Designing an antibody Fv against a MADF domain protein

Our target is a MADF domain-containing protein from Liparis tanakae, and the sequence we use may be just one domain of it. The site is mostly helical, with a few adjoining loop residues, and it mixes charged side chains with hydrophobic ones.

Here is the target: MNAIEELLSEEVRRYEHLYNPSMAGYKDAQMASNSWREISSNVVLAVDLCLKMWRKLRDKYVREKKAILLPFVIAFLVGRTCI

We start from this antibody Fv: VH: QVQLVQSGAEVKKPGSSVKVSCKASGYTFSGYSIHWVRQAPGQGLEWIGYIITLDNDPEYNQKFKDKATITADESTNTAYMELSSLRSEDTAVYYCARSDDALDYWGQGTLVTVSS VL: DIQMTQSPSTLSASVGDRVTITCSASSSISYLHWYQQKPGKAPKLLIYTVSNLYSGVPARFSGSGSGTEFTLTISSLQPDDFATYYCHQSDDDPETFGQGTKVEVK

In silico complex, binder last:
Amino acid sequence: MNAIEELLSEEVRRYEHLYNPSMAGYKDAQMASNSWREISSNVVLAVDLCLKMWRKLRDKYVREKKAILLPFVIAFLVGRTCI
Amino acid sequence: QVQLVQSGAEVKKPGSSVKVSCKASGYTFSGYSIHWVRQAPGQGLEWIGYIITLDNDPEYNQKFKDKATITADESTNTAYMELSSLRSEDTAVYYCARSDDALDYWGQGTLVTVSS
Amino acid sequence: DIQMTQSPSTLSASVGDRVTITCSASSSISYLHWYQQKPGKAPKLLIYTVSNLYSGVPARFSGSGSGTEFTLTISSLQPDDFATYYCHQSDDDPETFGQGTKVEVK
Repeated sequence: MNAIEELLSEEVRRYEHLYNPSMAGYKDAQMASNSWREISSNVVLAVDLCLKMWRKLRDKYVREKKAILLPFVIAFLVGRTCI
Repeated sequence: QVQLVQSGAEVKKPGSSVKVSCKASGYTFSGYSIHWVRQAPGQGLEWIGYIITLDNDPEYNQKFKDKATITADESTNTAYMELSSLRSEDTAVYYCARSDDALDYWGQGTLVTVSS
Repeated sequence: DIQMTQSPSTLSASVGDRVTITCSASSSISYLHWYQQKPGKAPKLLIYTVSNLYSGVPARFSGSGSGTEFTLTISSLQPDDFATYYCHQSDDDPETFGQGTKVEVK
């Protein structure tokens, strides 16, 4: 991953409701929209650009890892960012 | 002030190609994607694709992947769309648009007419 | 692909009328936007992400809905509002538009 992709993955990690089915707010459209606006502000990129980059990164890892389950790919991407 | 200015109208013969330009000003070009949308005469809007201007990374509606080539030049703040192997069905107004939450600024449109 | 279906295709209305346009998605979406287009002009963004009024858009425009059903409402139609309206989803590629709703003079 390049530096912008790593930064984006770190930001997505902060909003677990975007990817964890067990979280309150999972698939809540308003919570998701609010979180993407926060991510946009923090990485200084437009909302749509953040969404498009994240979706492309996720799809790339599904393809390269030949993963069957999308949640597994998401967990891998967010887990690559060291604390 | 944000502005997208497109190249002028084109009249083309079937089998030829055309390259439409979209020059952006008034904002940080690399911070926003540029989308391309077409409208055939008397018809609705049809999404062609977009480009992540930051790294020159396009994505296409599958319908247009063999028709359109989208590029961006960050040094001139300009996006381009080239249409190849033109047919009469490709006659339309072609728009570029900047995307934030949605398509918030649009170019004036470029009419491409393909006549046999 | 997510198909967007608008209803009605054409709507005849008078100044002062309350106008409601609906947009139905073939699957659940979150990023639903509305545009106004007048003949010979580029579309203009009205509402982004279901219900957020874009800067400079008159307060008589509002959006609502969730899941697969969404509405654009004009509370009191003005002469400037005779135009064609499109919904647009950006949840999934390819992004798609509704077929449009023409609002015309009764």

Binder residues always carry HC for the heavy chain or LC for the light chain, and all others belong to the target. Numbering runs sequentially along each chain, without an antibody scheme. Every structure and every shift in binding here comes from computation, not experiment. Each candidate is built on the best design so far, the working design, and compared with it.

1. We begin with HC Y50A and HC D57Y together, and computed binding goes down. The HC Y50 ring lies against target K52, which alanine hardly reaches. Tyrosine at HC 57 touches K56 but cannot keep the aspartate's salt bridge. Nearby charges regroup, with HC E59 moving from K56 to K52 and HC D55 picking up K56. Either substitution could be responsible, and we keep neither.

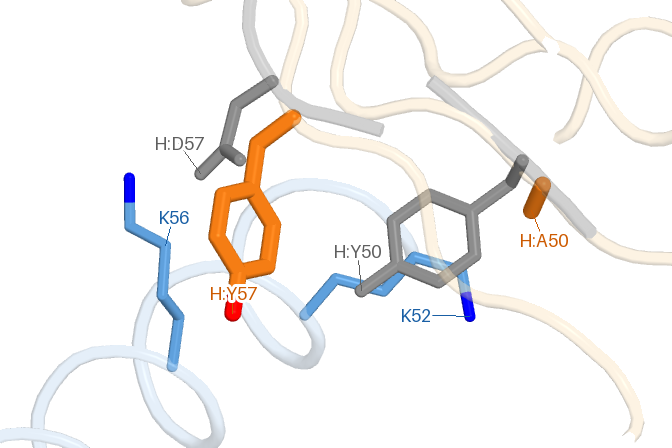
HC Y50A and HC D57Y beside target K52 and K56, with old side chains in gray, new ones in orange and target residues in blue. These views use one predicted model apiece and draw its polar contacts as dashes; only those that persist from model to model count as bonds in the text.

2. HC Y50V scores far below the working design. Where tyrosine rests against target K52, valine leaves us with no reliable placement of the binder. A broad ring probably supports the lysine's long hydrocarbon stem in a way a short branched side chain cannot. The tyrosine stays.

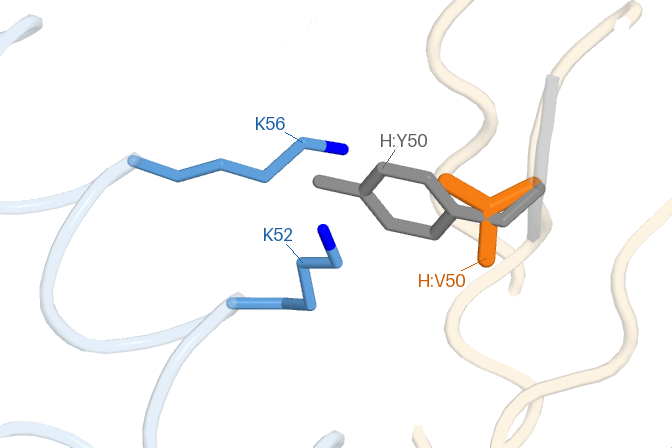
HC Y50V laid onto the earlier design's pose, near target K52 and K56.

3. With HC S33Y and LC T49S, computed binding drops sharply. In the working design, HC S33 hydrogen-bonds to target D48, while LC T49 only grazes target S33. The candidate has no trustworthy pose. We might suspect the bulky tyrosine, but this pair cannot separate the two effects. Both are set aside.

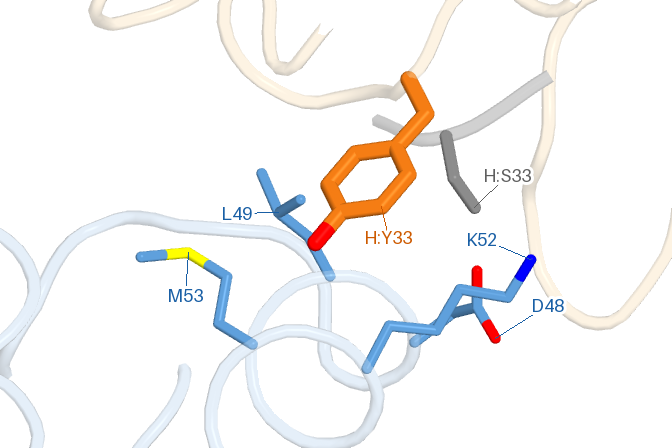
HC S33Y with target D48, L49, K52 and M53.

4. HC S33W scores below the working design. The serine's hydrogen bond to target D48 is gone, and the binder settles in a different pose, where tryptophan lies against K52, R55 and K56 and hydrogen-bonds to D59. The ring may not fit the original arrangement, and its new contacts apparently fail to make up for the move. We stay with the starting design.

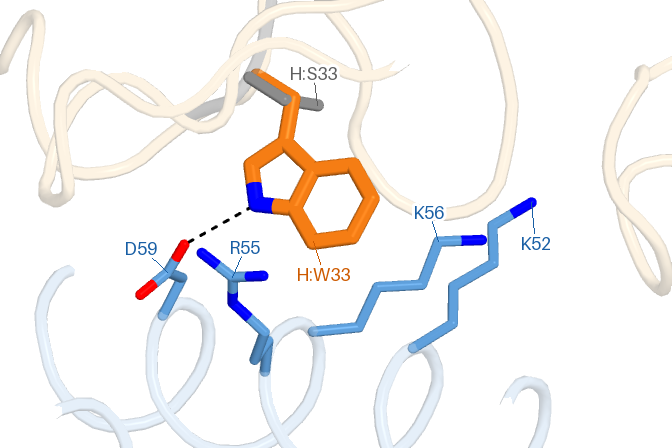
HC S33W with target K52, R55, K56 and D59, the old binder laid onto the new pose.

5. Next come HC G31S and HC D100R, and computed binding goes up. HC S31 keeps the glycine's backbone hydrogen bond with target A46 and adds a bond to the backbone of V44. At HC 100, the backbone bond with D48 persists, and the bond to V47 now runs between the two main chains. Some packing against K56, M53 and A29 is lost elsewhere. A better fit along the target's backbone may explain the gain, though we cannot assign it to either substitution. Both enter the working design.

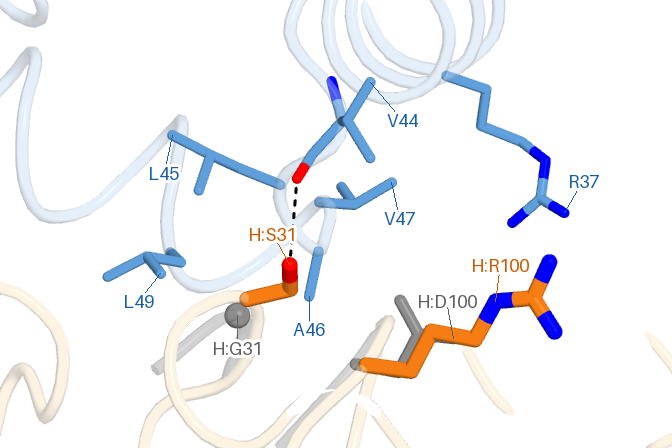
HC G31S and HC D100R with target R37, V44, L45, A46, V47 and L49.

6. HC S33R sends computed binding far down. Arginine might look like a natural partner for target D48, the serine's hydrogen-bond acceptor, yet no dependable complex emerges. It is probably too long for a partner so close, and nearby K52 may repel it. We discard it.

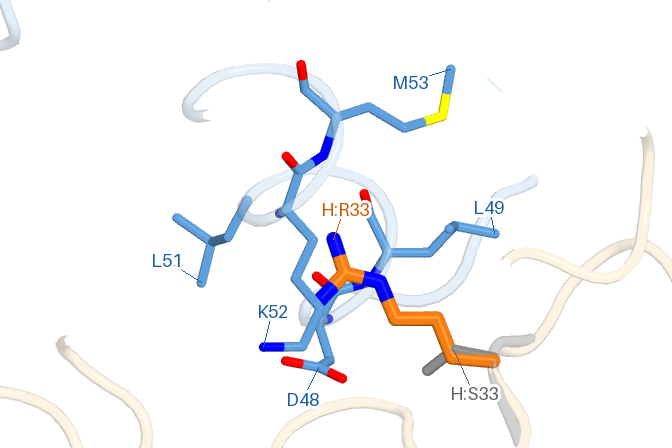
HC S33R laid onto the earlier design's pose, among target D48, L49, L51, K52 and M53.

7. HC S33Y, now on its own, scores far below the working design and is dropped. Trading the small hydroxyl side chain at target D48 for a large ring again leaves the pose unresolved. This substitution is therefore enough for a loss like that of candidate 3, plausibly through crowding.

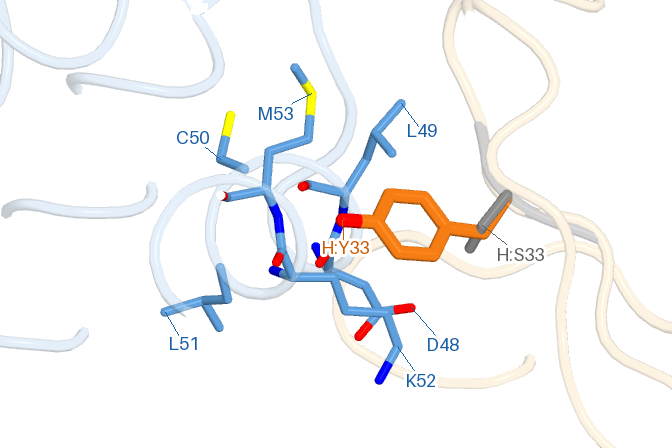
HC S33Y laid onto the earlier design's pose, beside target D48 through M53.

8. With HC S33T, computed binding rises. Threonine preserves the hydrogen bond to target D48 and adds contact with L49. Elsewhere, HC I52 gains contact with K52, while LC D93 loses its salt bridge to that lysine. The likely benefit is that the hydroxyl stays while an extra methyl group reaches a hydrophobic neighbor. We carry it forward.

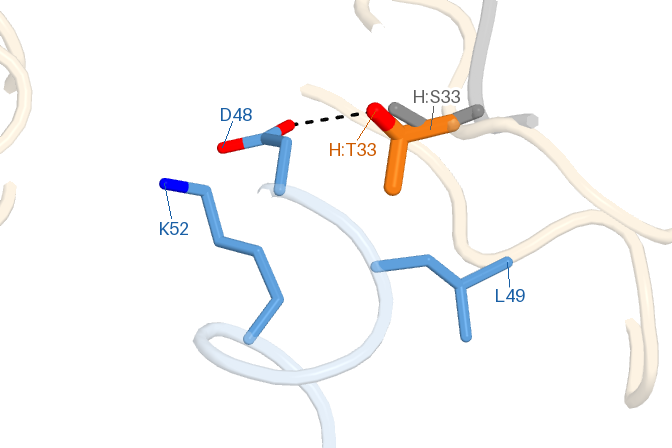
HC S33T with target D48, L49 and K52.

9. HC R100S leaves computed binding about level. Serine keeps the backbone hydrogen bond with target D48 and loses the one with V47, while HC D101 gains a salt bridge to R37. Because this position works through its main chain, the side chain may matter little. The working design keeps arginine.

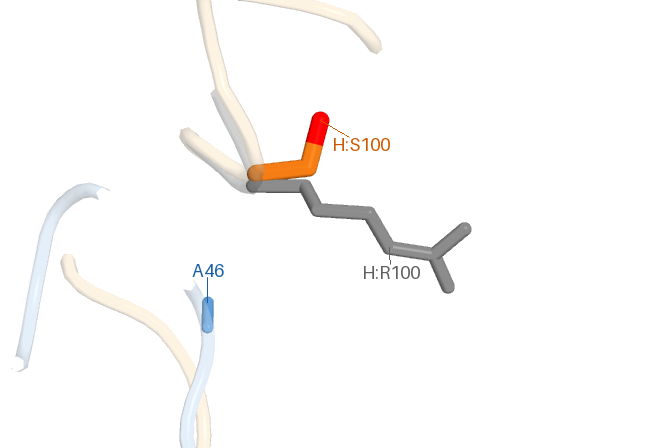
HC R100S near target A46.

10. LC T49S alone scores about the same as the working design. Threonine only brushes target S33, and serine makes no consistent contact, so there seems little to lose. This also supports HC S33Y as the cause of the drop in candidate 3. We retain LC T49.

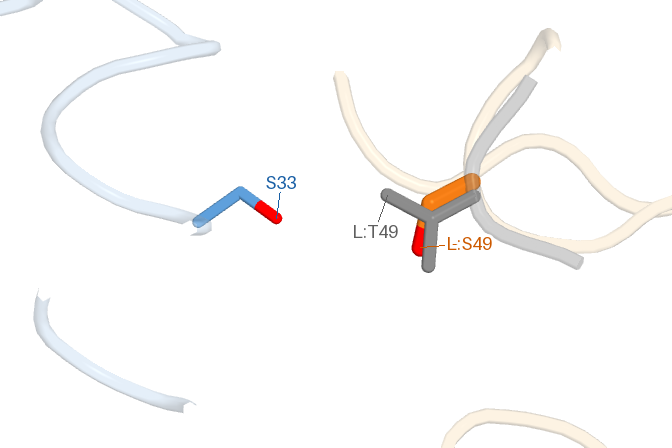
LC T49S near target S33.

11. The LC S30I candidate scores above the working design. Serine scarcely reaches target A29, whereas isoleucine sits against both A29 and K27. LC Y31 also gains contact with A32, and HC D101 forms a salt bridge with R37. Against that, HC R100 comes near the like charge of R37, and HC I52 loses M53. The larger nonpolar side chain probably fills space at the edge of the site, where an alanine and a lysine stem make suitable partners. This becomes the working design.

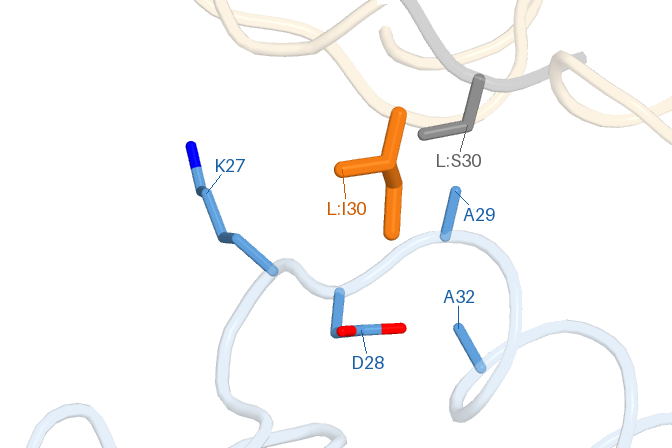
LC S30I with target K27, D28, A29 and A32.

12. With HC T33D, computed binding falls steeply. Threonine hydrogen-bonds to target D48 and nestles against D48 and L49, but aspartate yields no credible pose. Size is an unlikely explanation this time. More probably, a carboxylate facing D48 turns a hydrogen bond into repulsion. Threonine remains.

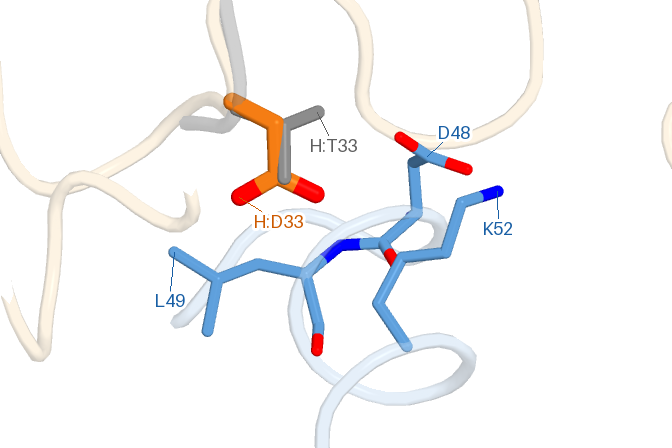
HC T33D laid onto the earlier design's pose, near target D48, L49 and K52.

13. LC S28R makes no clear difference to computed binding. Arginine lies along target K27, which serine only skims. Bringing two positive side chains together may offset the added contact, although the contacts alone do not settle this. We do not adopt it.

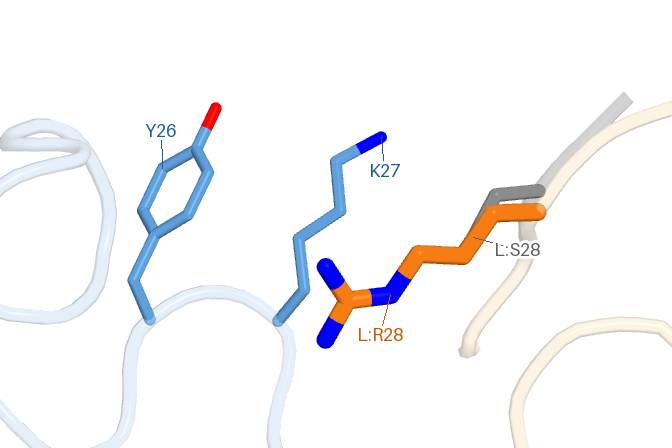
LC S28R with target Y26 and K27.

14. Together, HC S99A and HC R100D score about even with the working design. Alanine touches target D48 just as serine does. Aspartate removes the positive charge near R37 and still hydrogen-bonds to the backbones of V47 and D48. Restoring the original aspartate at no evident cost hints that HC G31S matters more in candidate 5, though that remains an inference. The working design is unchanged.

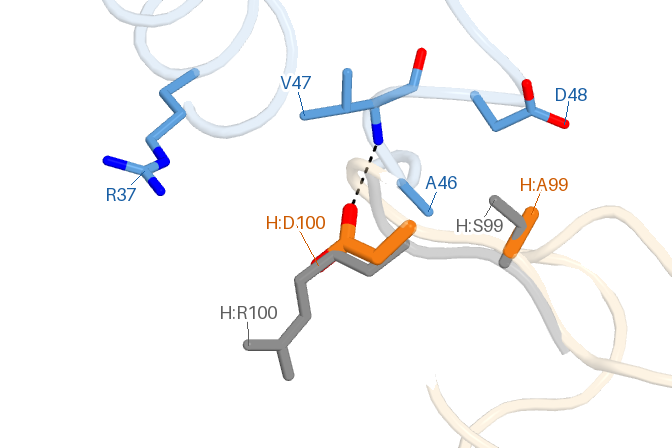
HC S99A and HC R100D with target R37, A46, V47 and D48.

15. Pairing HC I52V with LC V50N brings computed binding down. HC I52 spans target L49, K52 and K56, while the shorter valine reaches only L49. LC V50 rests on A29, which asparagine hardly meets, and LC Y31 loses its packing against W36. Both substitutions reduce nonpolar contact, a plausible cause, but we cannot divide the loss between them. Neither is kept.

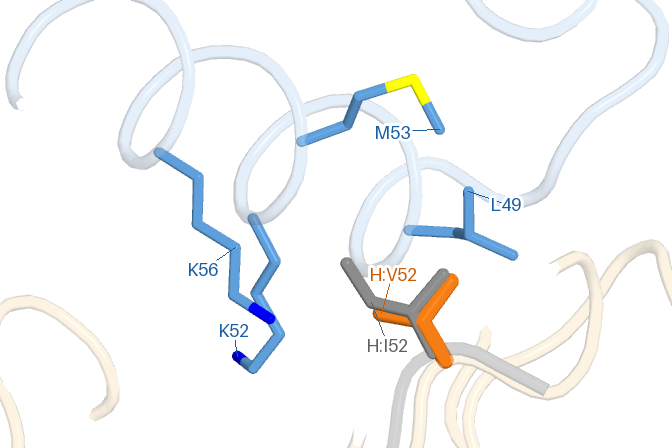
HC I52V with target L49, K52, M53 and K56.

16. With HC S99A alone, computed binding holds about steady. Both side chains sit against target D48, so this hydroxyl appears dispensable in the working design. Read alongside candidate 14, this suggests that HC R100D is close to neutral too. Serine stays.

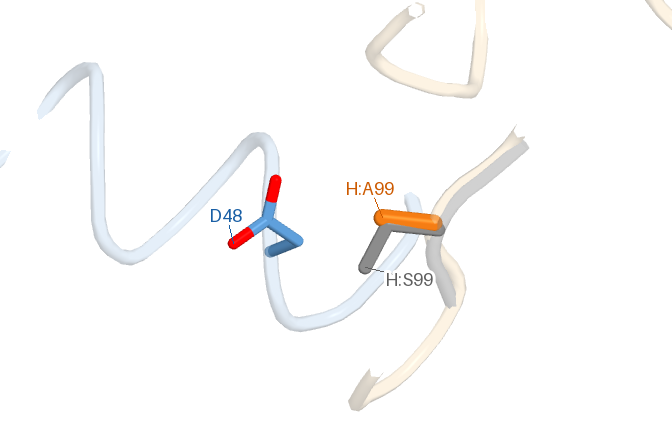
HC S99A beside target D48.

17. HC E59W scores roughly level with the working design. Glutamate both touches target K56 and forms a salt bridge with it, while tryptophan keeps only the packing. An aromatic face against the lysine may compensate for the lost charge pair. We keep the glutamate.

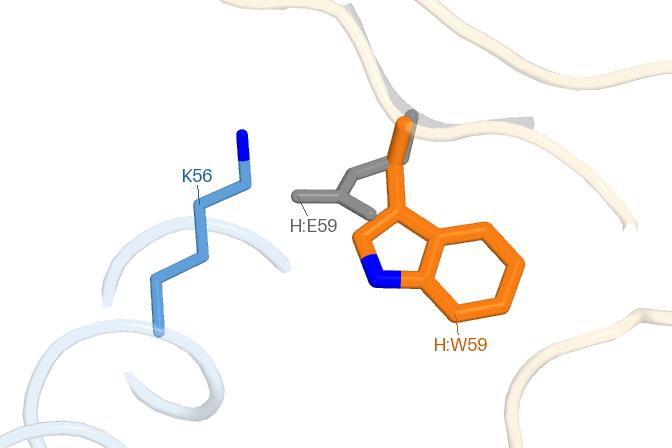
HC E59W beside target K56.

The best design overall is candidate 11, which carries HC G31S, HC S33T, HC D100R and LC S30I. Its computed binding is far above that of the start, and its interface is predicted with confidence.

Here is its sequence: VH: QVQLVQSGAEVKKPGSSVKVSCKASGYTFSSYTIHWVRQAPGQGLEWIGYIITLDNDPEYNQKFKDKATITADESTNTAYMELSSLRSEDTAVYYCARSRDALDYWGQGTLVTVSS VL: DIQMTQSPSTLSASVGDRVTITCSASSSIIYLHWYQQKPGKAPKLLIYTVSNLYSGVPARFSGSGSGTEFTLTISSLQPDDFATYYCHQSDDDPETFGQGTKVEVK

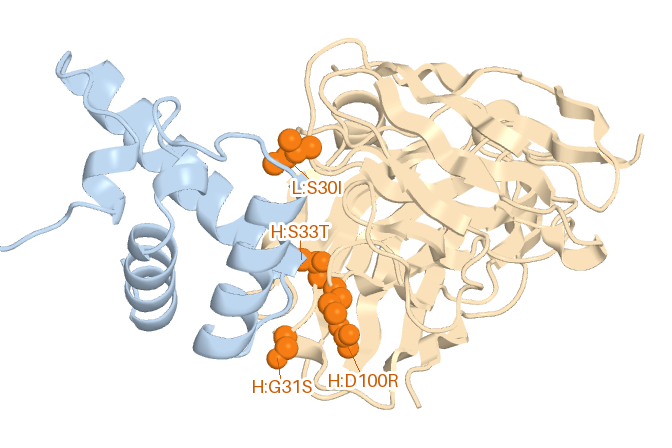
The whole final complex, with the target in pale blue, the binder in pale orange and the side chains that differ from the start as orange spheres.

So what does this target want from a binder? At the center, the predictions favor hydrogen bonds to target D48 from HC 33 and HC H35. HC 33 does best with a small hydroxyl side chain, especially threonine, which also reaches L49. Beside it, HC 31 and HC 100 pair with the target's backbone from A46 to D48. Serine at HC 31 arrives as part of a favorable pair, while HC 100 appears to accept arginine, serine or aspartate.

Around target L49, K52 and K56, the predictions favor keeping the aromatic HC Y50 and probably the full length of HC I52. Acidic HC D57, HC E59 and LC E95 meet the lysines, though HC 59 also tolerates tryptophan. In the modelled complex, HC D101 pairs with R37, and the backbones of LC S90 and LC D91 hold R55, but these positions are untested. Near K27 and A29, the predictions favor a hydrophobic isoleucine at LC 30, with LC Y31 and LC V50 covering the neighboring surface.

The predictions argue against bulky or charged residues at HC 33, against shrinking HC Y50, and against weakening the nonpolar contacts of HC I52 and LC V50 together. The substitutions tried at LC 28, LC 49 and HC 99 offer no clear predicted gain. Overall, they favor keeping the central hydrogen bonds and adding modest hydrophobic contact where there is room.